Target, an anti-sigma factor antagonist from Thermotogales: MQKSVMGDVVKFVIPEELELTNAQQIKKMIYEDAFEKGFKKVILDFSKTKYIDSTGLGVMVAIHKQALMNAGAVVFLHLDSNIKNLLKMTALDRILNIYDNEEEAVEFLNK

Starting binder, a nanobody (VHH): EVQLVESGGGVVQPGGSLRLSCVASRIGYIIEAAAWYRQTPGNQRDWLATILSEGITAYADSVKGRFTVSRDNAKNTVYLQMNSLRPEDTALYYCRDILGGYWGQGTLVTVSS

Structure prediction before any mutation:
């Protein structure tokens, strides 16, 4: 999973699928490489992601909660339209920080 | 199979208060992301509030300041405290487990003189 650091912001590029078989491993990698290293500003880039199941949604919620518990935030960047519709149908779009522009995402995280 | 059961609905005067409860039927089942919705006849269900298992909340603008969502994990129960009720709050109120995809059957709230 690709990782990049931009000052105090860490970005992870999520694979083509976030689902039952890989969700816990992806969550663990983000916990270890961001939260345990003291990052409070996280971008999850979904530009390659085509599919998320309910386990993947659970991981997105868990990462959101952990970032808030650390007095930081996570942004969900470049979600495709099908995934956005799933979040809207579940009202998770009212809770999660969703952006389509990386510069706006960084601006949000720096507030 | 998990069933959600709402309770606490009833008839109340304008300005009054009610507390709704939502309980999951399976002992030990944790509702990771719970939400409250309401529905009037002929309309879609409107989202009101969401609470995550760690207590993080979000509210619709229409109820912010009047409604409070909370939870008691020891009782596996999610609550909606409704204050300063108005006639337009009359609706069927639903609890939803967002990640599990479960809905309750609803509890009726009537606000009238």

The site is mostly helical. It includes the target's L57, V61, K65 and L68, and a stretch from M89 to I95 with A91 in a loop. Residues are numbered sequentially along each chain, not by an antibody scheme. Every structure and binding outcome here is computed, not measured. Each mutant is made from, and compared with, the best design so far, called the template.

## Mutant I56W

The binder's I56, in CDR2, lies against the target's K65 and L68. Would I56W hurt the binder's grip?

Prediction: Yes, it would weaken binding. No reliable bound arrangement emerges, perhaps because tryptophan's double ring is too bulky here.

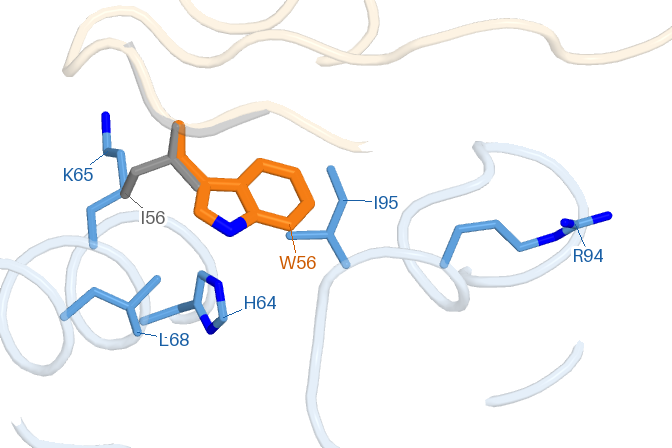
I56W, overlaid on the template's pose near the target's K65 and L68, with the old side chain gray, the new one orange and target residues blue. In every panel, a dashed line is a polar contact in that particular model; the description keeps to bonds found in a majority of the models.

## Mutant E54D with I56Y

In CDR2, E54 touches and forms a salt bridge with the target's K65, while I56 meets K65 and L68. If E54D and I56Y were made, would the binder lose grip?

Prediction: Yes, its grip would loosen greatly, and its placement becomes uncertain. Aspartate has less reach and tyrosine again puts a ring at 56; either could be responsible.

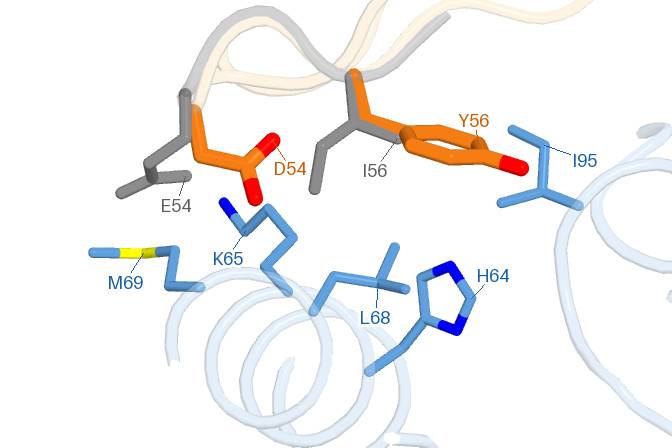
E54D and I56Y, overlaid on the template's pose near the target's K65, L68 and M69.

## Mutant S53R with I98V

S53 in CDR2 hydrogen-bonds to the target's K65, and I98 in CDR3 rests on its T90. What happens to binding with S53R and I98V?

Prediction: Binding probably deteriorates, with no dependable docking. Arginine may repel the similarly charged K65, though the edits are not tested apart.

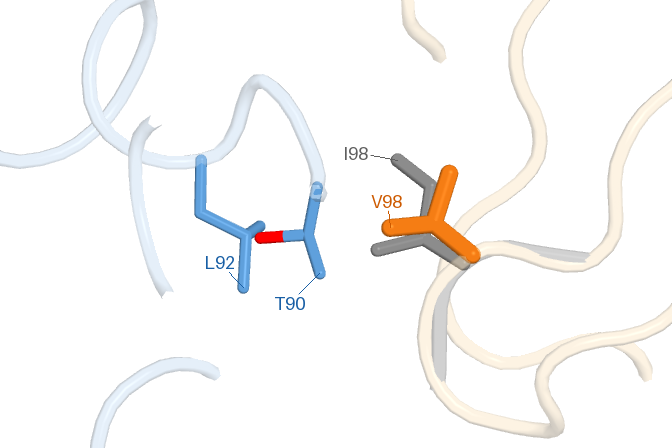
I98V, overlaid on the template's pose beside the target's T90 and L92.

## Mutant T50P with I98L

T50 in CDR2 touches the target's I95, and I98 touches its T90. Is complex formation favoured or disfavoured by T50P and I98L?

Prediction: Disfavoured, and the binder finds no clear position. Proline may distort the backbone, or leucine's different branching may fit poorly.

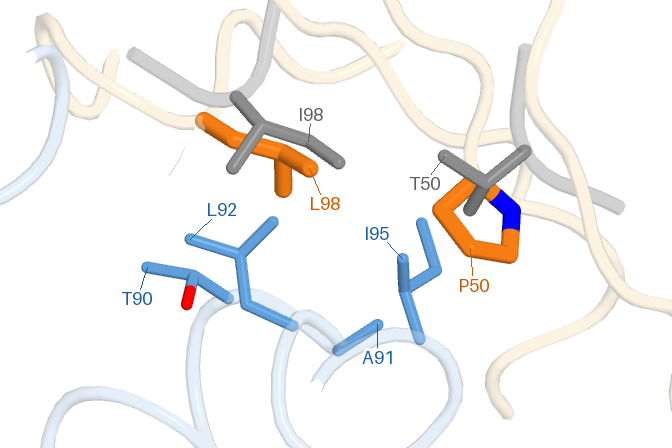
T50P and I98L near the target's T90, L92 and I95.

## Mutant L52I with I98V

L52 in CDR2 contacts the target's V61, K65 and I95, while I98 meets its T90. Would L52I and I98V hurt the grip?

Prediction: No, they would improve it, and both enter the template. I52 keeps V61 and I95, and V98 touches the target's L92 as well as T90. Position 52's contact with K65 goes, as do S53's hydrogen bond and E54's packing against that lysine. A better hydrophobic fit may outweigh these losses, but neither edit can take sole credit.

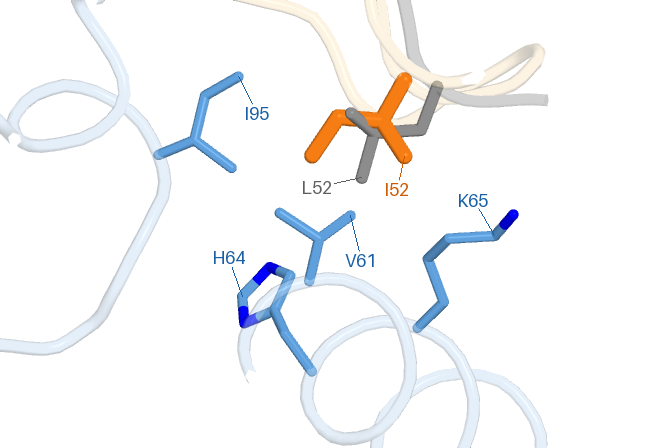
L52I among the target's V61, K65 and I95.

## Mutant V98Q

The binder's V98 now sits against the target's T90 and L92. If V98Q were made, would the binder lose grip?

Prediction: No, its grip would tighten, so Q98 is carried forward. Glutamine still touches T90 and adds a hydrogen bond to its backbone, which valine's side chain cannot make. That plausibly repays the lost contact with L92, along with R96's bond to the target's M89 backbone and L99's contact with its G58.

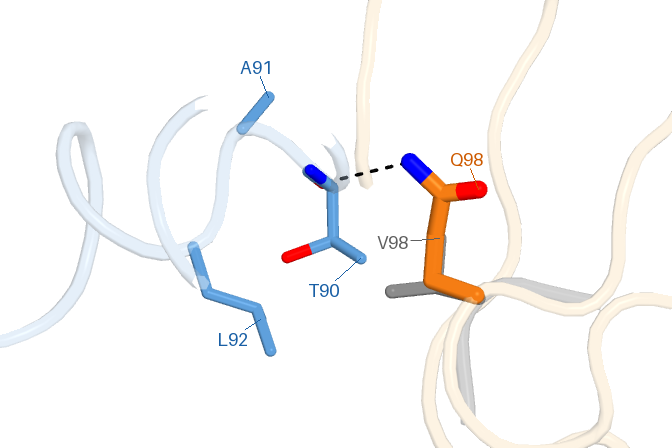
V98Q beside the target's T90, A91 and L92.

## Mutant R96P

R96, in CDR3, only grazes the target's T90. What happens to binding when the binder carries R96P?

Prediction: Binding probably deteriorates sharply. Proline makes no lasting contact, and the binder shifts. T50 gains a hydrogen bond to the target's T90 backbone, but I52, A58 and Q98 lose their packing on its L92, R94 and T90, respectively. Position 96 may matter mainly for shaping CDR3.

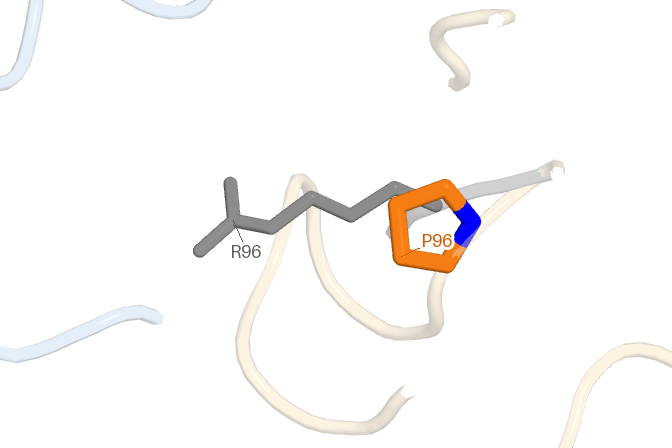
R96P, with the old binder overlaid on the new pose and no target residue near enough to draw.

## Mutant A33V with T57D

A33 in CDR1 brushes the target's L92, and T57 in CDR2 brushes its I95. Is complex formation favoured or disfavoured by A33V and T57D?

Prediction: Favoured, and both join the template. V33 nestles against the target's V61 and L92, while D57 remains marginal. Filling hydrophobic space is a plausible reason, though no mutant isolates it.

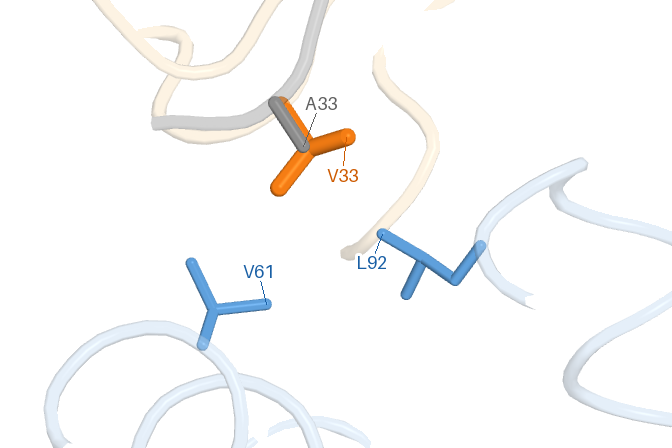
A33V next to the target's V61 and L92.

## Mutant Y59F with L99F

Y59 in CDR2 makes a backbone hydrogen bond to the target's R94, and L99 in CDR3 leans on its L57. Would Y59F and L99F hurt the grip?

Prediction: Yes, they would weaken binding greatly. F99 reaches the target's S54, L57, L86 and T90, but the binder moves and F59 has no stable contact. V33 trades V61 for T90, I52 trades K65 and I95 for L57, and T50 bonds to the T90 backbone. The larger ring at 99 may lever the binder out of place, although Y59F could contribute.

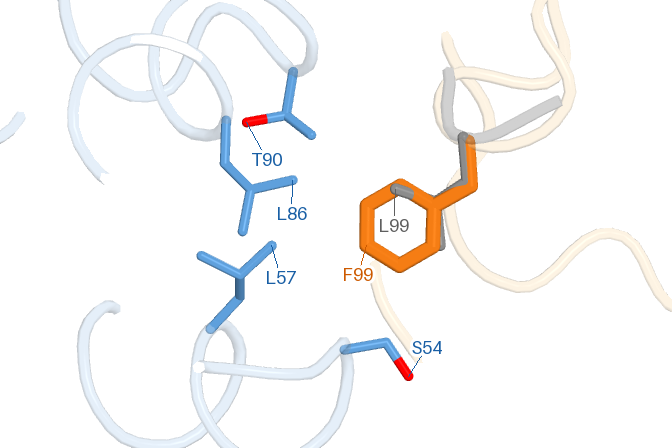
L99F near the target's S54, L57, L86 and T90, with the old binder overlaid on the new pose.

## Mutant T50Y with Q98V

T50 touches the target's I95, and Q98 both touches T90 and bonds to its backbone. If T50Y and Q98V were made, would the binder lose grip?

Prediction: Yes, its grip would loosen markedly, leaving no trustworthy model of the complex. Q98V undoes an earlier gain, and tyrosine may also overcrowd position 50.

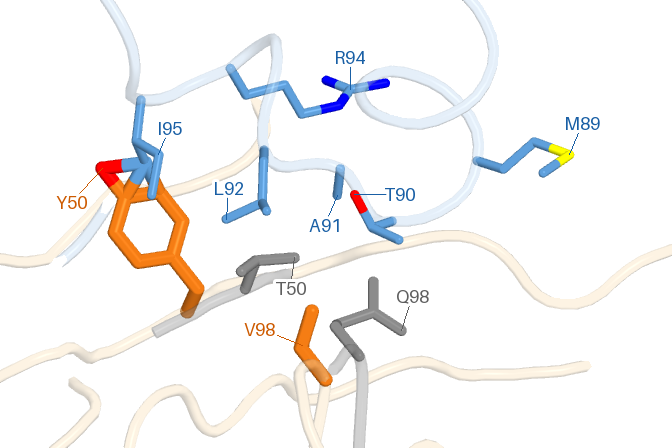
T50Y and Q98V near the target's T90, R94 and I95.

## Mutant V33F with S53I

V33 fits against the target's V61 and L92, while S53 now only skims its K65. What happens to binding with V33F and S53I?

Prediction: Binding probably deteriorates severely, and the docking is unresolved. A space that accepts valine may be too small for phenylalanine, but isoleucine at 53 could share the blame.

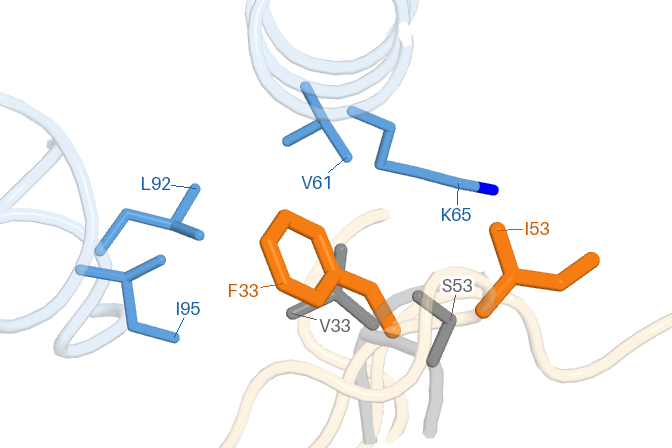
V33F and S53I, overlaid on the template's pose near the target's V61, K65 and L92.

## Mutant S53T with Y59Q

S53 makes only glancing contact with the target's K65, and Y59 has its backbone bond to R94. Is complex formation favoured or disfavoured by S53T and Y59Q?

Prediction: Disfavoured. T53 settles against K65 and Q59 keeps the backbone bond, so the contacts do not explain the decline.

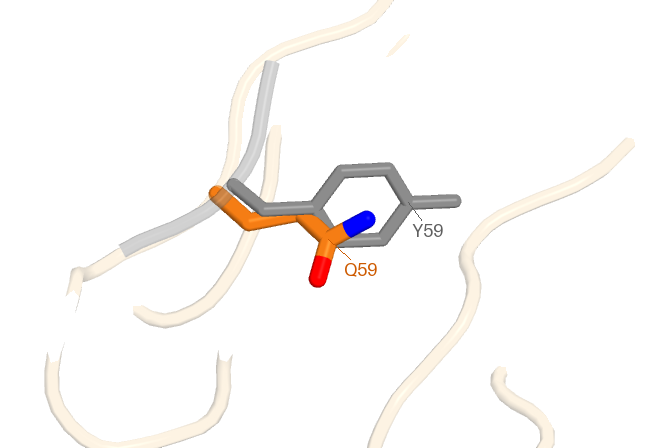
Y59Q, with no target residue near enough to draw.

## Mutant L99D

The binder's L99 rests against the target's L57. Would L99D hurt the grip?

Prediction: Yes, it would weaken binding drastically, with no convincing bound position. A charged carboxylate is probably a poor substitute for leucine against a hydrophobic neighbour.

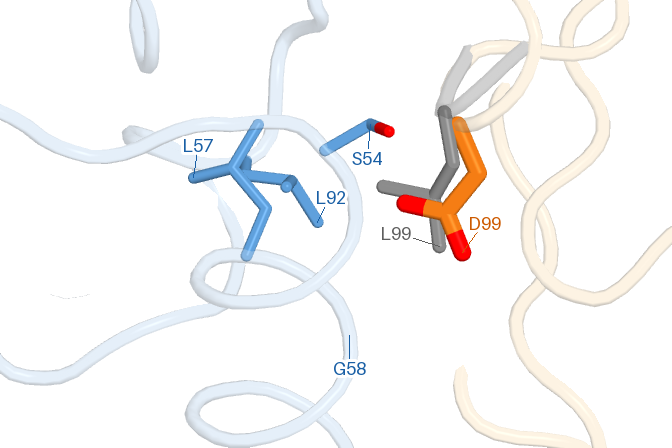
L99D, overlaid on the template's pose near the target's S54, L57 and G58.

## Mutant R96T with L99T

R96 lightly touches the target's M89 and T90, and L99 meets its L57. If R96T and L99T were made, would the binder lose grip?

Prediction: Yes, its grip would loosen greatly, and its location is left in doubt. Threonine may be too short and polar to cover L57, and replacing R96 may unsettle CDR3.

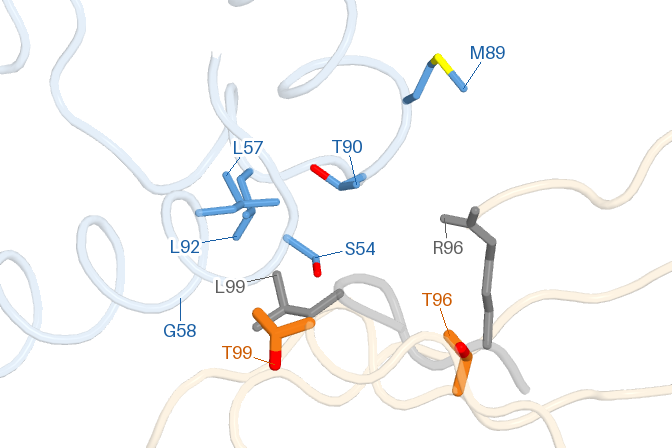
R96T and L99T near the target's L57, M89 and T90.

## Mutant L99Y

The template still pairs L99 with the target's L57. What happens to binding when the binder carries L99Y?

Prediction: Binding probably deteriorates sharply, with no well-defined complex. Alongside the phenylalanine, aspartate and threonine mutants, this suggests that position 99 needs both leucine's size and its hydrophobicity.

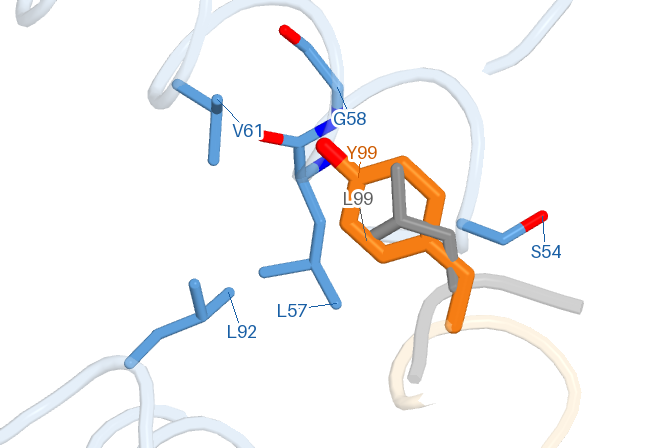
L99Y, overlaid on the template's pose near the target's L57, G58 and V61.

## Mutant I52M

In the present template, I52 contacts the target's V61, K65 and I95. Is complex formation favoured or disfavoured by I52M?

Prediction: Disfavoured. Methionine keeps all three partners and adds the target's H64, and the binder's E32 regains a salt bridge with K65 that it had at the start. However, the binder's K64 comes close to the target's R94. That repulsion, or methionine's greater flexibility, may outweigh the gains.

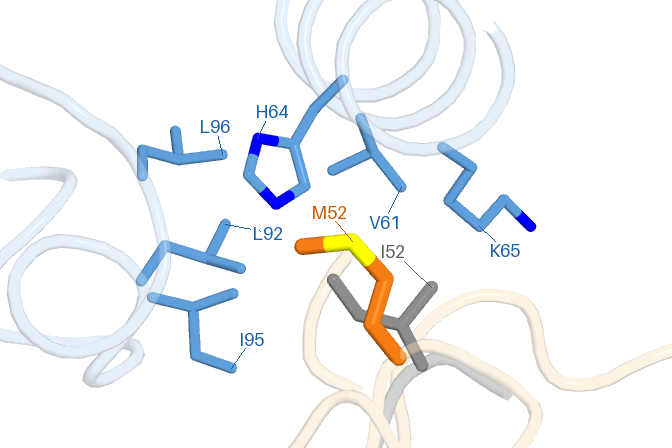
I52M among the target's V61, H64, K65 and I95.

## Mutant Y59V

Y59 engages the target's R94 through a backbone hydrogen bond. Would Y59V hurt the grip?

Prediction: No, it would improve it, and V59 is kept. The backbone bond survives. The binder's D61 gains a salt bridge with R94, E32 gains one with K65, and T50 bonds to the target's T90 backbone, while I56 loses touch with K65. The benefit seems indirect, perhaps a subtle reseating. The phenylalanine and glutamine tried here came with other edits, so their own effects are unknown.

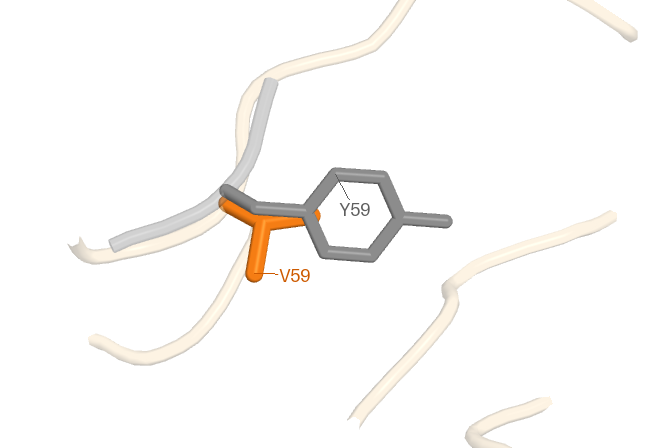
Y59V, with no target residue close enough to show.

## The final design

The best design overall carries A33V, L52I, T57D, Y59V and I98Q. Its modelled interface is confident, and it is predicted to bind far better than the starting nanobody.

Final sequence: EVQLVESGGGVVQPGGSLRLSCVASRIGYIIEVAAWYRQTPGNQRDWLATIISEGIDAVADSVKGRFTVSRDNAKNTVYLQMNSLRPEDTALYYCRDQLGGYWGQGTLVTVSS

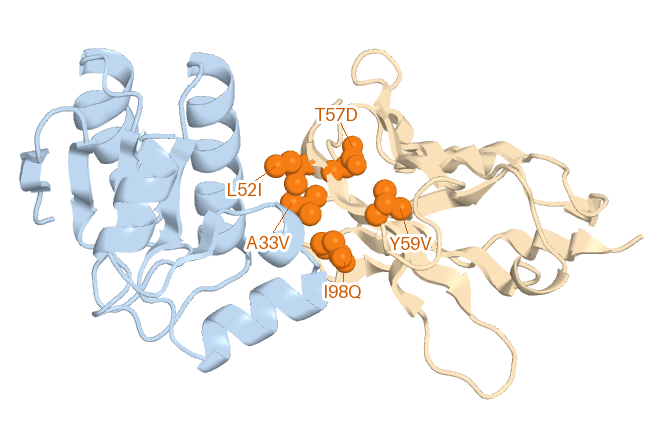
The whole final complex, with the target pale blue, the binder pale orange and side chains that differ from the start as orange spheres.

## What does this target want from a binder?

The predictions favour medium-sized aliphatic side chains over the target's hydrophobic surface. The binder's V33 and I52 together cover V61, L92 and I95, its I56 meets L68, and its L99 meets L57. Framework W47 lies against the target's A91 and R94, with the small A58 against R94 and I95.

Around that core, they favour polar partners. Q98 and T50 hydrogen-bond to the target's T90 backbone, and the acidic E32 and D61 pair with its K65 and R94. Position 59 bonds to R94 through the backbone and does best with valine among the residues tried.

They disfavour proline at 96, methionine at 52, tryptophan at 56, and tyrosine or aspartate at 99. Other aromatic rings at 33, 50, 56 and 99, proline at 50 and arginine at 53 also look risky, though these appear only in double mutants. Extra contacts alone do not ensure a better predicted grip.